A binding site that mixes nonpolar side chains with charges of both signs poses an awkward chemical problem. Burying nonpolar surface is generally favorable, but a charged group stripped of its water needs a partner in return. The site studied here, on a bacterial DUF6036 domain-containing protein, set isoleucine, leucine and phenylalanine among arginines and acidic residues, on a surface of helices and loops. Every structure and outcome described here was predicted by computation, and none came from an assay.

The target sequence: MGMDKQQLVDYFARVDQQLTQPAELLIYGSAAFILLDEENRTSLDLDVAGPYSKLDFDEFCQASRLAGLEVNPIDPGAPEHVEWISGARLCLAAPHTTETITLWQGRHLVVKTVGSADLVASKLIRYDPIDQGDVRYLVHQSRMTHDDVVKAVERLPAGFRQDALVRENLGNLAMDMKSWTKEA

The starting binder, a minibinder of 71 residues: SRLEAFERSLRYFESYAGGGDADLIAYAKRQAAELLENFEGSDDDLERAFILLEARFMKEHRERQARRAAQ

The binder presented mainly its third helix to the target. Toward one end, its D44, E47, R48 and I51 lay against a patch formed by the target's A88, R89, G159 and F160. In the middle, binder L52 met target I125, F160 and D163. Farther along, binder R56 and K59 rested on target L165, K59 paired with target E168, and binder R62 hydrogen bonded to the backbone of target R126. Each design was made from the best one so far, called the parent, and compared with it.

Design 1 combined D44N and I51R, which likely disfavored complex formation by a wide margin. In the parent, binder D44 had touched target A88, and I51 had lain against target R89 and F160. The variant could not be placed reliably on the target, so its contacts were unknown. D44N removed a charge with little change of shape, while I51R put a positive charge where a hydrocarbon had faced an arginine and an aromatic ring. Repulsion from R89 was a plausible cause, although the two edits were not tested apart.

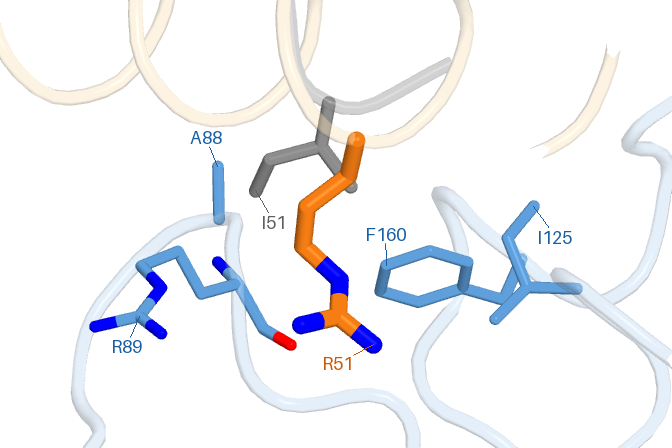
I51R near target A88, R89, I125 and F160, with the old side chain in gray, the new one in orange and target residues in blue, as in all the close-ups. These views use one predicted model apiece and draw its polar contacts as dashes; the text follows the consensus of the predictions, so the two can differ.

Design 2, the sequence containing R48Y, was predicted to bind the target much more loosely. Binder R48 had stretched across target A88, G159 and F160, and with tyrosine there, no dependable binding arrangement emerged. Alanine and glycine let a neighbor approach the backbone closely. A flexible chain could presumably follow that surface in a way that a broad, rigid ring could not.

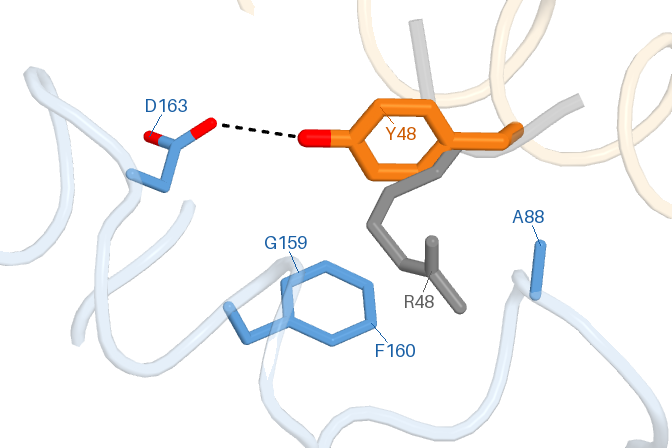
R48Y with target A88, G159, F160 and D163.

In design 3, introducing R48Q and R56L sharply lowered predicted binding. The position of the binder became uncertain. Glutamine offered a shorter chain and a polar amide to the patch around target F160, while leucine gave up the reach and charge of binder R56, which had rested on target L165. Either change could have been costly.

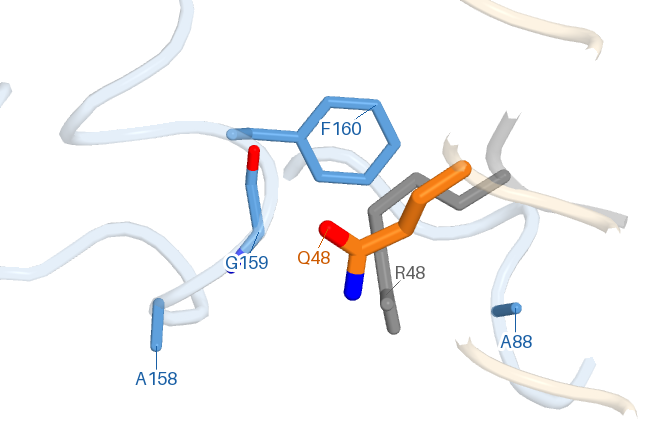
R48Q, with the variant laid onto the parent's pose, beside target A88, A158, G159 and F160.

For design 4, M58Q, modelled binding improved relative to the parent. Binder M58 had made no lasting contact with the target, whereas Q58 formed a hydrogen bond to D128 in a target loop. Glutamine is about as long as methionine, but its amide can donate hydrogen bonds, so the gain probably came from giving an idle position a polar partner. This design became the parent.

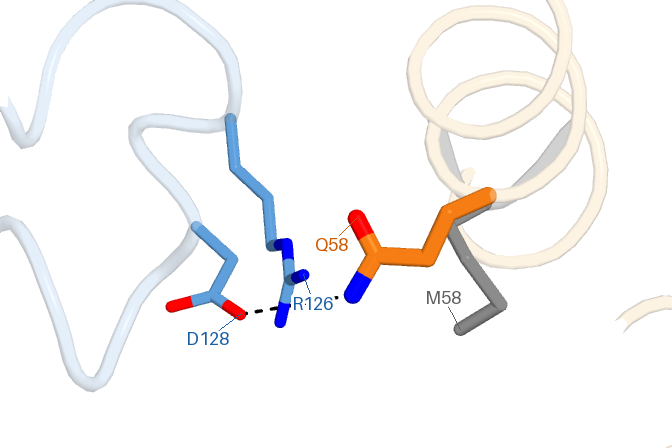
M58Q with target R126 and D128.

Computationally, design 5, carrying L52V and Q58D, bound unfavorably compared with the parent. The smaller valine kept its contact with target D163 but no longer reached I125 or F160. Binder D58 gained a salt bridge to target R126, yet it gave up the hydrogen bond to D128 and brought its own negative charge close to that acid. A salt bridge that binder R56 made to target D163 in the parent also disappeared. The new ion pair evidently did not repay the combined losses.

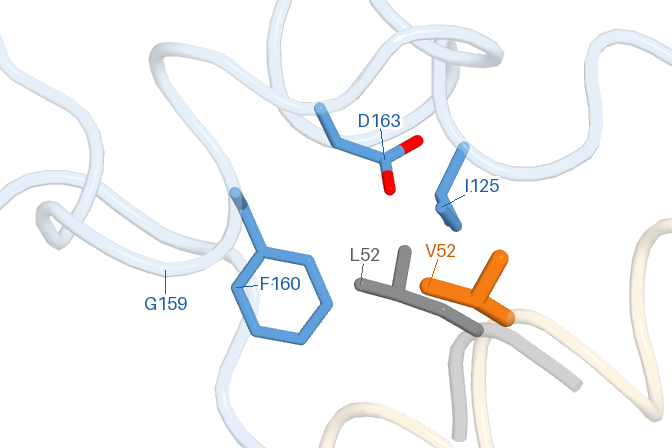
L52V with target I125, G159, F160 and D163.

In design 6, E47A and R62N together likely disfavored complex formation strongly. In the parent, binder E47 had lain against target A88 and R89, and binder R62 against target D128 and P129. No trustworthy complex was obtained for the variant. Each edit shortened a side chain and removed a charge complementary to a target neighbor, so the helix may have lost support at both ends.

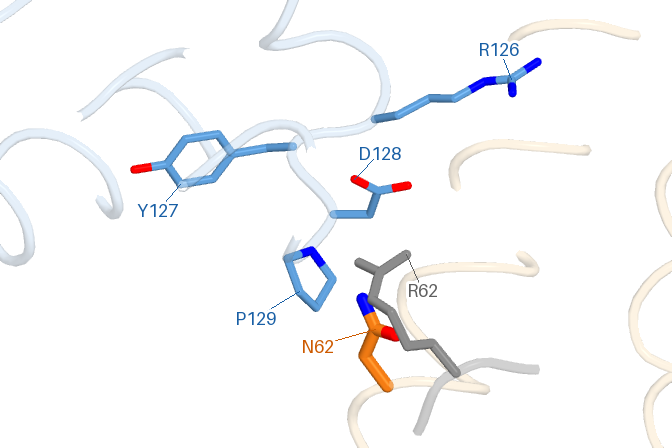
R62N with target R126, Y127, D128 and P129.

Design 7, containing K59R, was expected to bind with about the same tightness as the parent. Binder R59 preserved the salt bridge to target E168, though it lost the lysine's contact with L165. This suggested that the positive charge mattered more than the particular group carrying it. The parent kept its lysine.

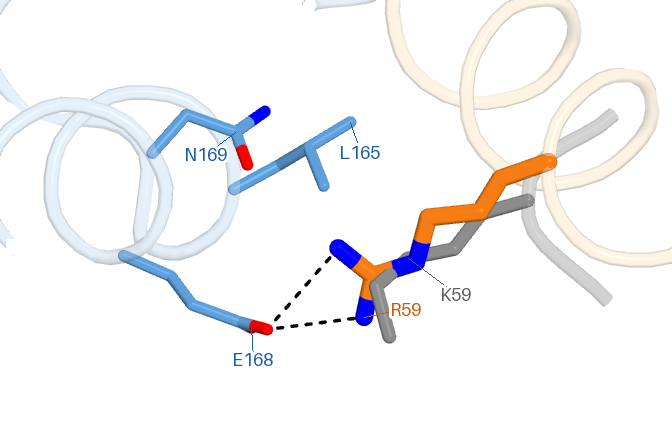
K59R with target L165, E168 and N169.

Introducing L52M and R56M in design 8 greatly lowered computed binding. Binder L52 had sat against target I125, F160 and D163, and R56 had paired with D163. The variant found no well-defined place on the target. Methionine preserved the nonpolar character of position 52, but at 56 it could not supply a salt bridge. That lost charge was a reasonable suspect, though this pair alone could not establish it.

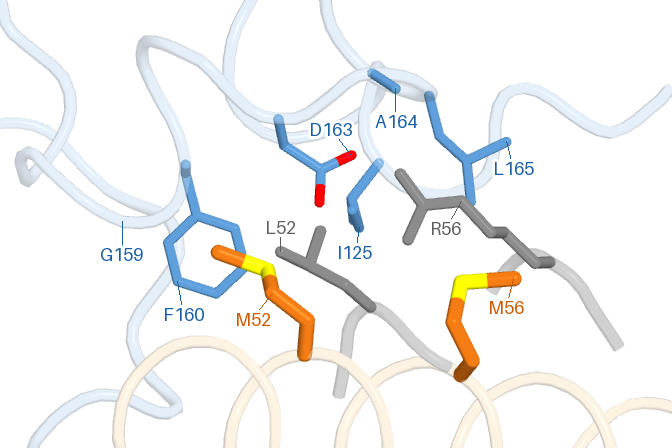
L52M and R56M with target I125, G159, F160, D163, A164 and L165.

With D45R, design 9, predicted binding deteriorated markedly. Binder position 45 had no persistent contact with the target as either aspartate or arginine, so the contacts did not explain the result. An acidic residue near the start of a helix often stabilizes it, and reversing that charge might have disturbed the binder itself, but this remained conjecture.

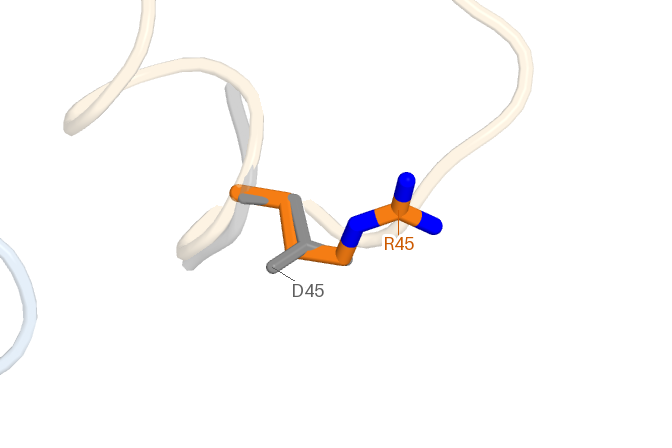
D45R, with no target residue close enough to be drawn.

Design 10, carrying Q58L, bound less favorably than the parent in the computation. Binder L58 leaned against target R126 but could not hydrogen bond to D128, and binder E47 lost its contact with target A88. Since methionine and leucine both fared worse than glutamine as single changes, this position appeared to reward a hydrogen bond donor over a nonpolar chain.

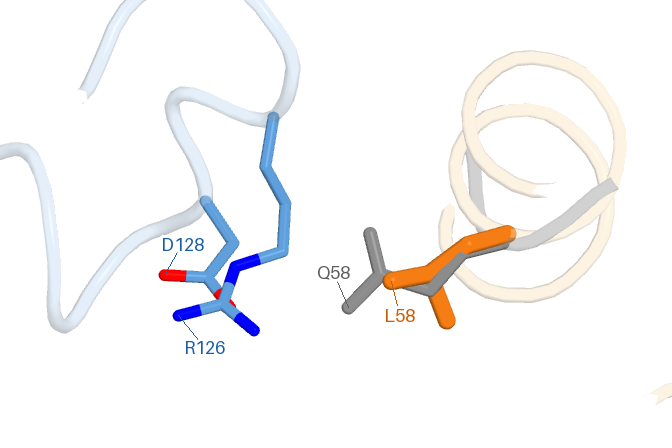
Q58L with target R126 and D128.

Design 11 paired K59Y with R62E, and complex formation was likely much disfavored. The prediction did not settle on a bound arrangement. Tyrosine could not replace the salt bridge from binder K59 to target E168, and glutamate put a negative charge where binder R62 had lain against target D128 and P129. Together the edits stripped positive charge from a stretch of helix facing target acids, which probably accounted for the loss.

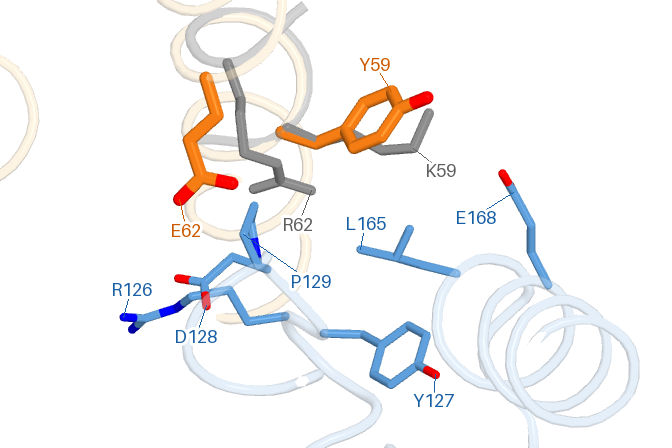
R62E and K59Y, with the variant laid onto the parent's pose, near target R126, Y127, D128, P129, L165 and E168.

The sequence containing A55L, design 12, was modelled as binding far more loosely. Binder A55 had only grazed target I125 and L165, and the leucine variant could not be docked with any certainty. Light contact does not necessarily mean that a cavity is waiting to be filled. The small alanine probably allowed the helix to sit close, leaving too little room for leucine.

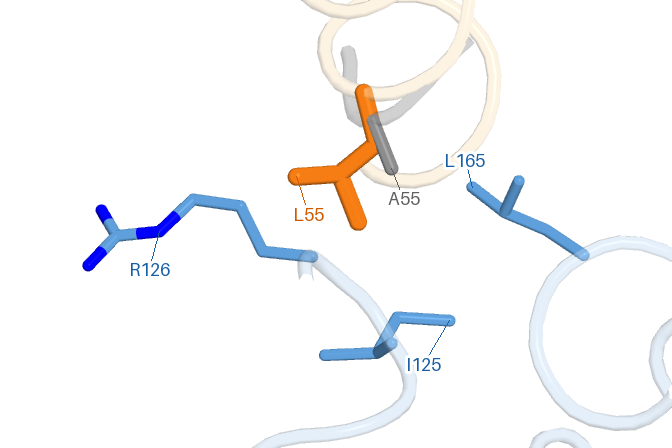
A55L with target I125, R126 and L165.

In design 13, introducing G19E and R48M greatly raised predicted binding. Binder R48 had been touching target G159 and F160 in the parent. M48 kept those contacts and extended to A88 and P157. Methionine is flexible and unbranched, like the arginine it replaced, but brings no charge to this largely nonpolar patch. Position 19, in a binder loop, stayed clear of the target before and after. The contacts therefore pointed toward M48, although an indirect contribution from E19 could not be excluded. Both edits passed into the new parent.

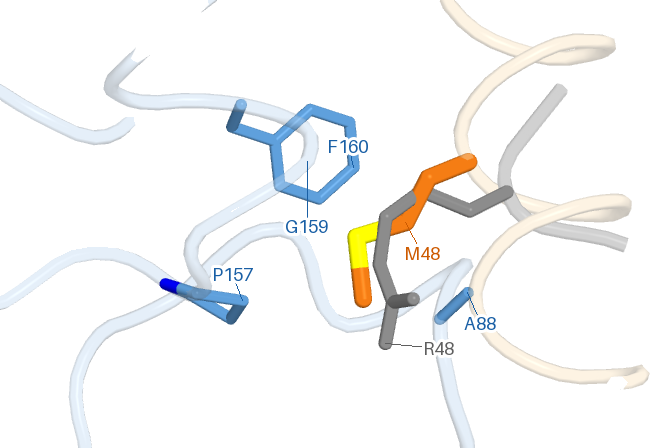
R48M with target A88, P157, G159 and F160.

For design 14, with E47D and L52M, computed binding improved over the parent. The shorter binder D47 retained contact with target A88 but lost R89, with which E47 had formed a salt bridge in the parent. Binder L52 had been touching target F160 and D163, and M52 reached I125, L165 and V166 as well. The broader nonpolar contact plausibly outweighed the lost ion pair. The same L52M edit had appeared in design 8, which added to the suspicion against R56M there, although the parents differed. Both edits were carried forward.

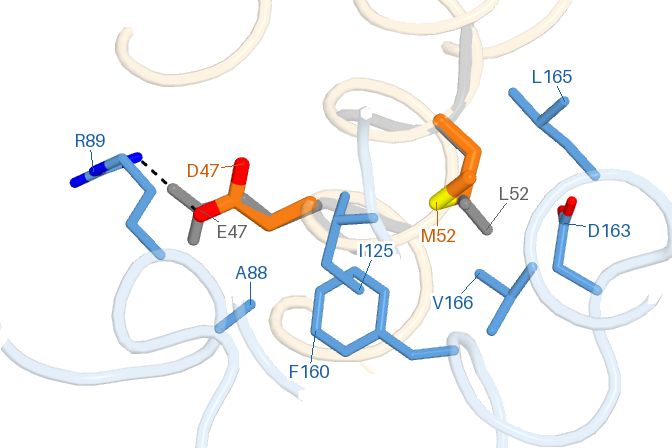
L52M and E47D with target A88, R89, I125, F160, D163, L165 and V166.

Computationally, design 15, carrying D47F and K59Y, compared very unfavorably with the parent. No convincing complex was found. Phenylalanine put a large ring where a small acid had touched target A88, and tyrosine again removed the charge that paired with target E168. Both designs containing K59Y fared badly, but each carried a second edit, so its own cost remained uncertain.

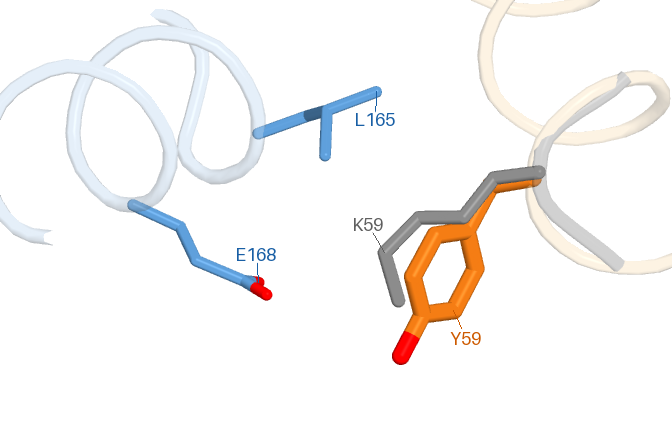
K59Y, with the variant laid onto the parent's pose, beside target L165 and E168.

Design 16 restored two starting residues through M48R and M52L, which likely disfavored complex formation heavily. Binder R48 no longer reached target P157, and L52 fell short of L165 and V166. The neighbors shifted too: binder D44 gained contact with target A88, I51 lost it, and D47 moved from A88 to R89. Because E19 and D47 were still present, the comparison showed that the two methionines mattered as a pair, without dividing the credit between them.

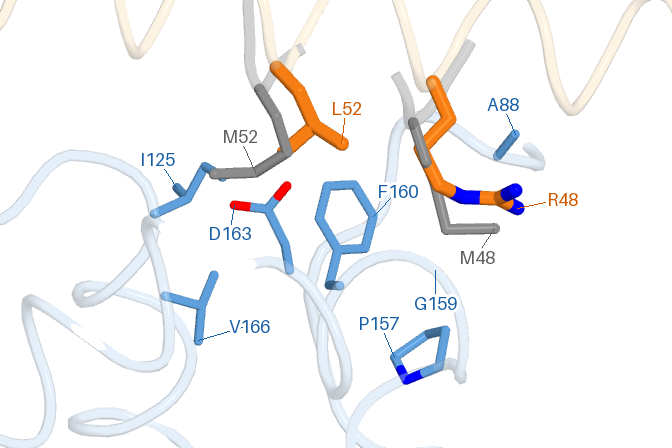
M52L and M48R with target A88, I125, P157, G159, F160, D163 and V166.

Design 17, containing D47H and M52E, was predicted to bind much more loosely. Its placement on the target was unreliable. Histidine replaced the small acid beside target A88 with a ring. Glutamate put a negative charge where binder M52 had nestled among target I125, F160, L165 and V166, next to the acidic D163. Burial and repulsion at 52 offered a ready explanation, though D47H may have contributed.

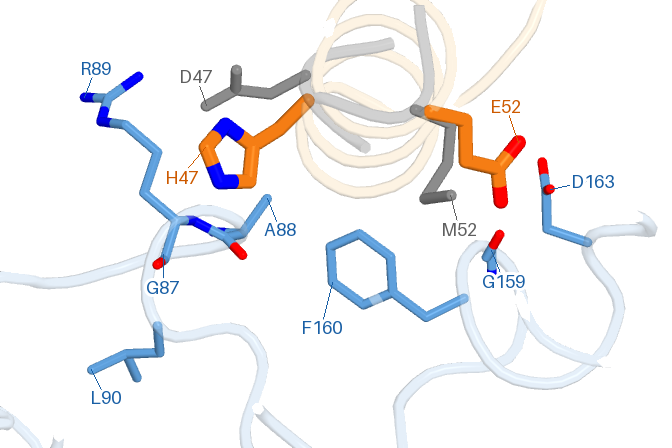
M52E and D47H, with the variant laid onto the parent's pose, near target A88, R89, G159, F160 and D163.

The best design overall was design 14, which carried G19E, E47D, R48M, L52M and M58Q. It was predicted to bind far better than the starting binder, and its interface was modelled with confidence.

The final sequence: SRLEAFERSLRYFESYAGEGDADLIAYAKRQAAELLENFEGSDDDLDMAFIMLEARFQKEHRERQARRAAQ

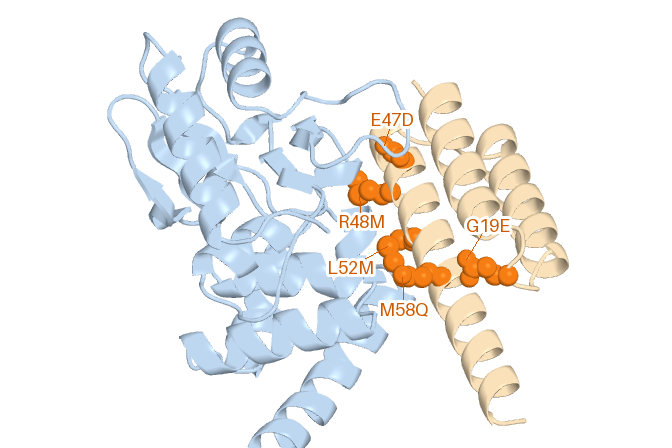
The whole final complex, with the target in pale blue, the binder in pale orange and side chains that differ from the start as orange spheres.

The predictions favored a helix with a nonpolar center at binder positions 48, 51 and 52, gathered around target F160. Flexible methionines suited 48, over target A88, P157 and G159, and 52, reaching toward I125, L165 and V166. Isoleucine remained at 51, and position 55 appeared to need a small side chain. Around this center, the favored design matched the target's charges with R56 for D163, lysine at 59 for E168 (arginine did about as well), a neutral hydrogen bond donor at 58 for D128, and R62 along D128 and P129. Binder E54 and Y12 also met target R126, though neither was varied.

The clearest predicted liabilities were tyrosine at 48, leucine at 55 or 58, and arginine at 45, away from the interface. On the weaker evidence of paired edits, the predictions also argued against charges at 51 or 52, rings at 47, and removal of the positive charges at 56, 59 and 62.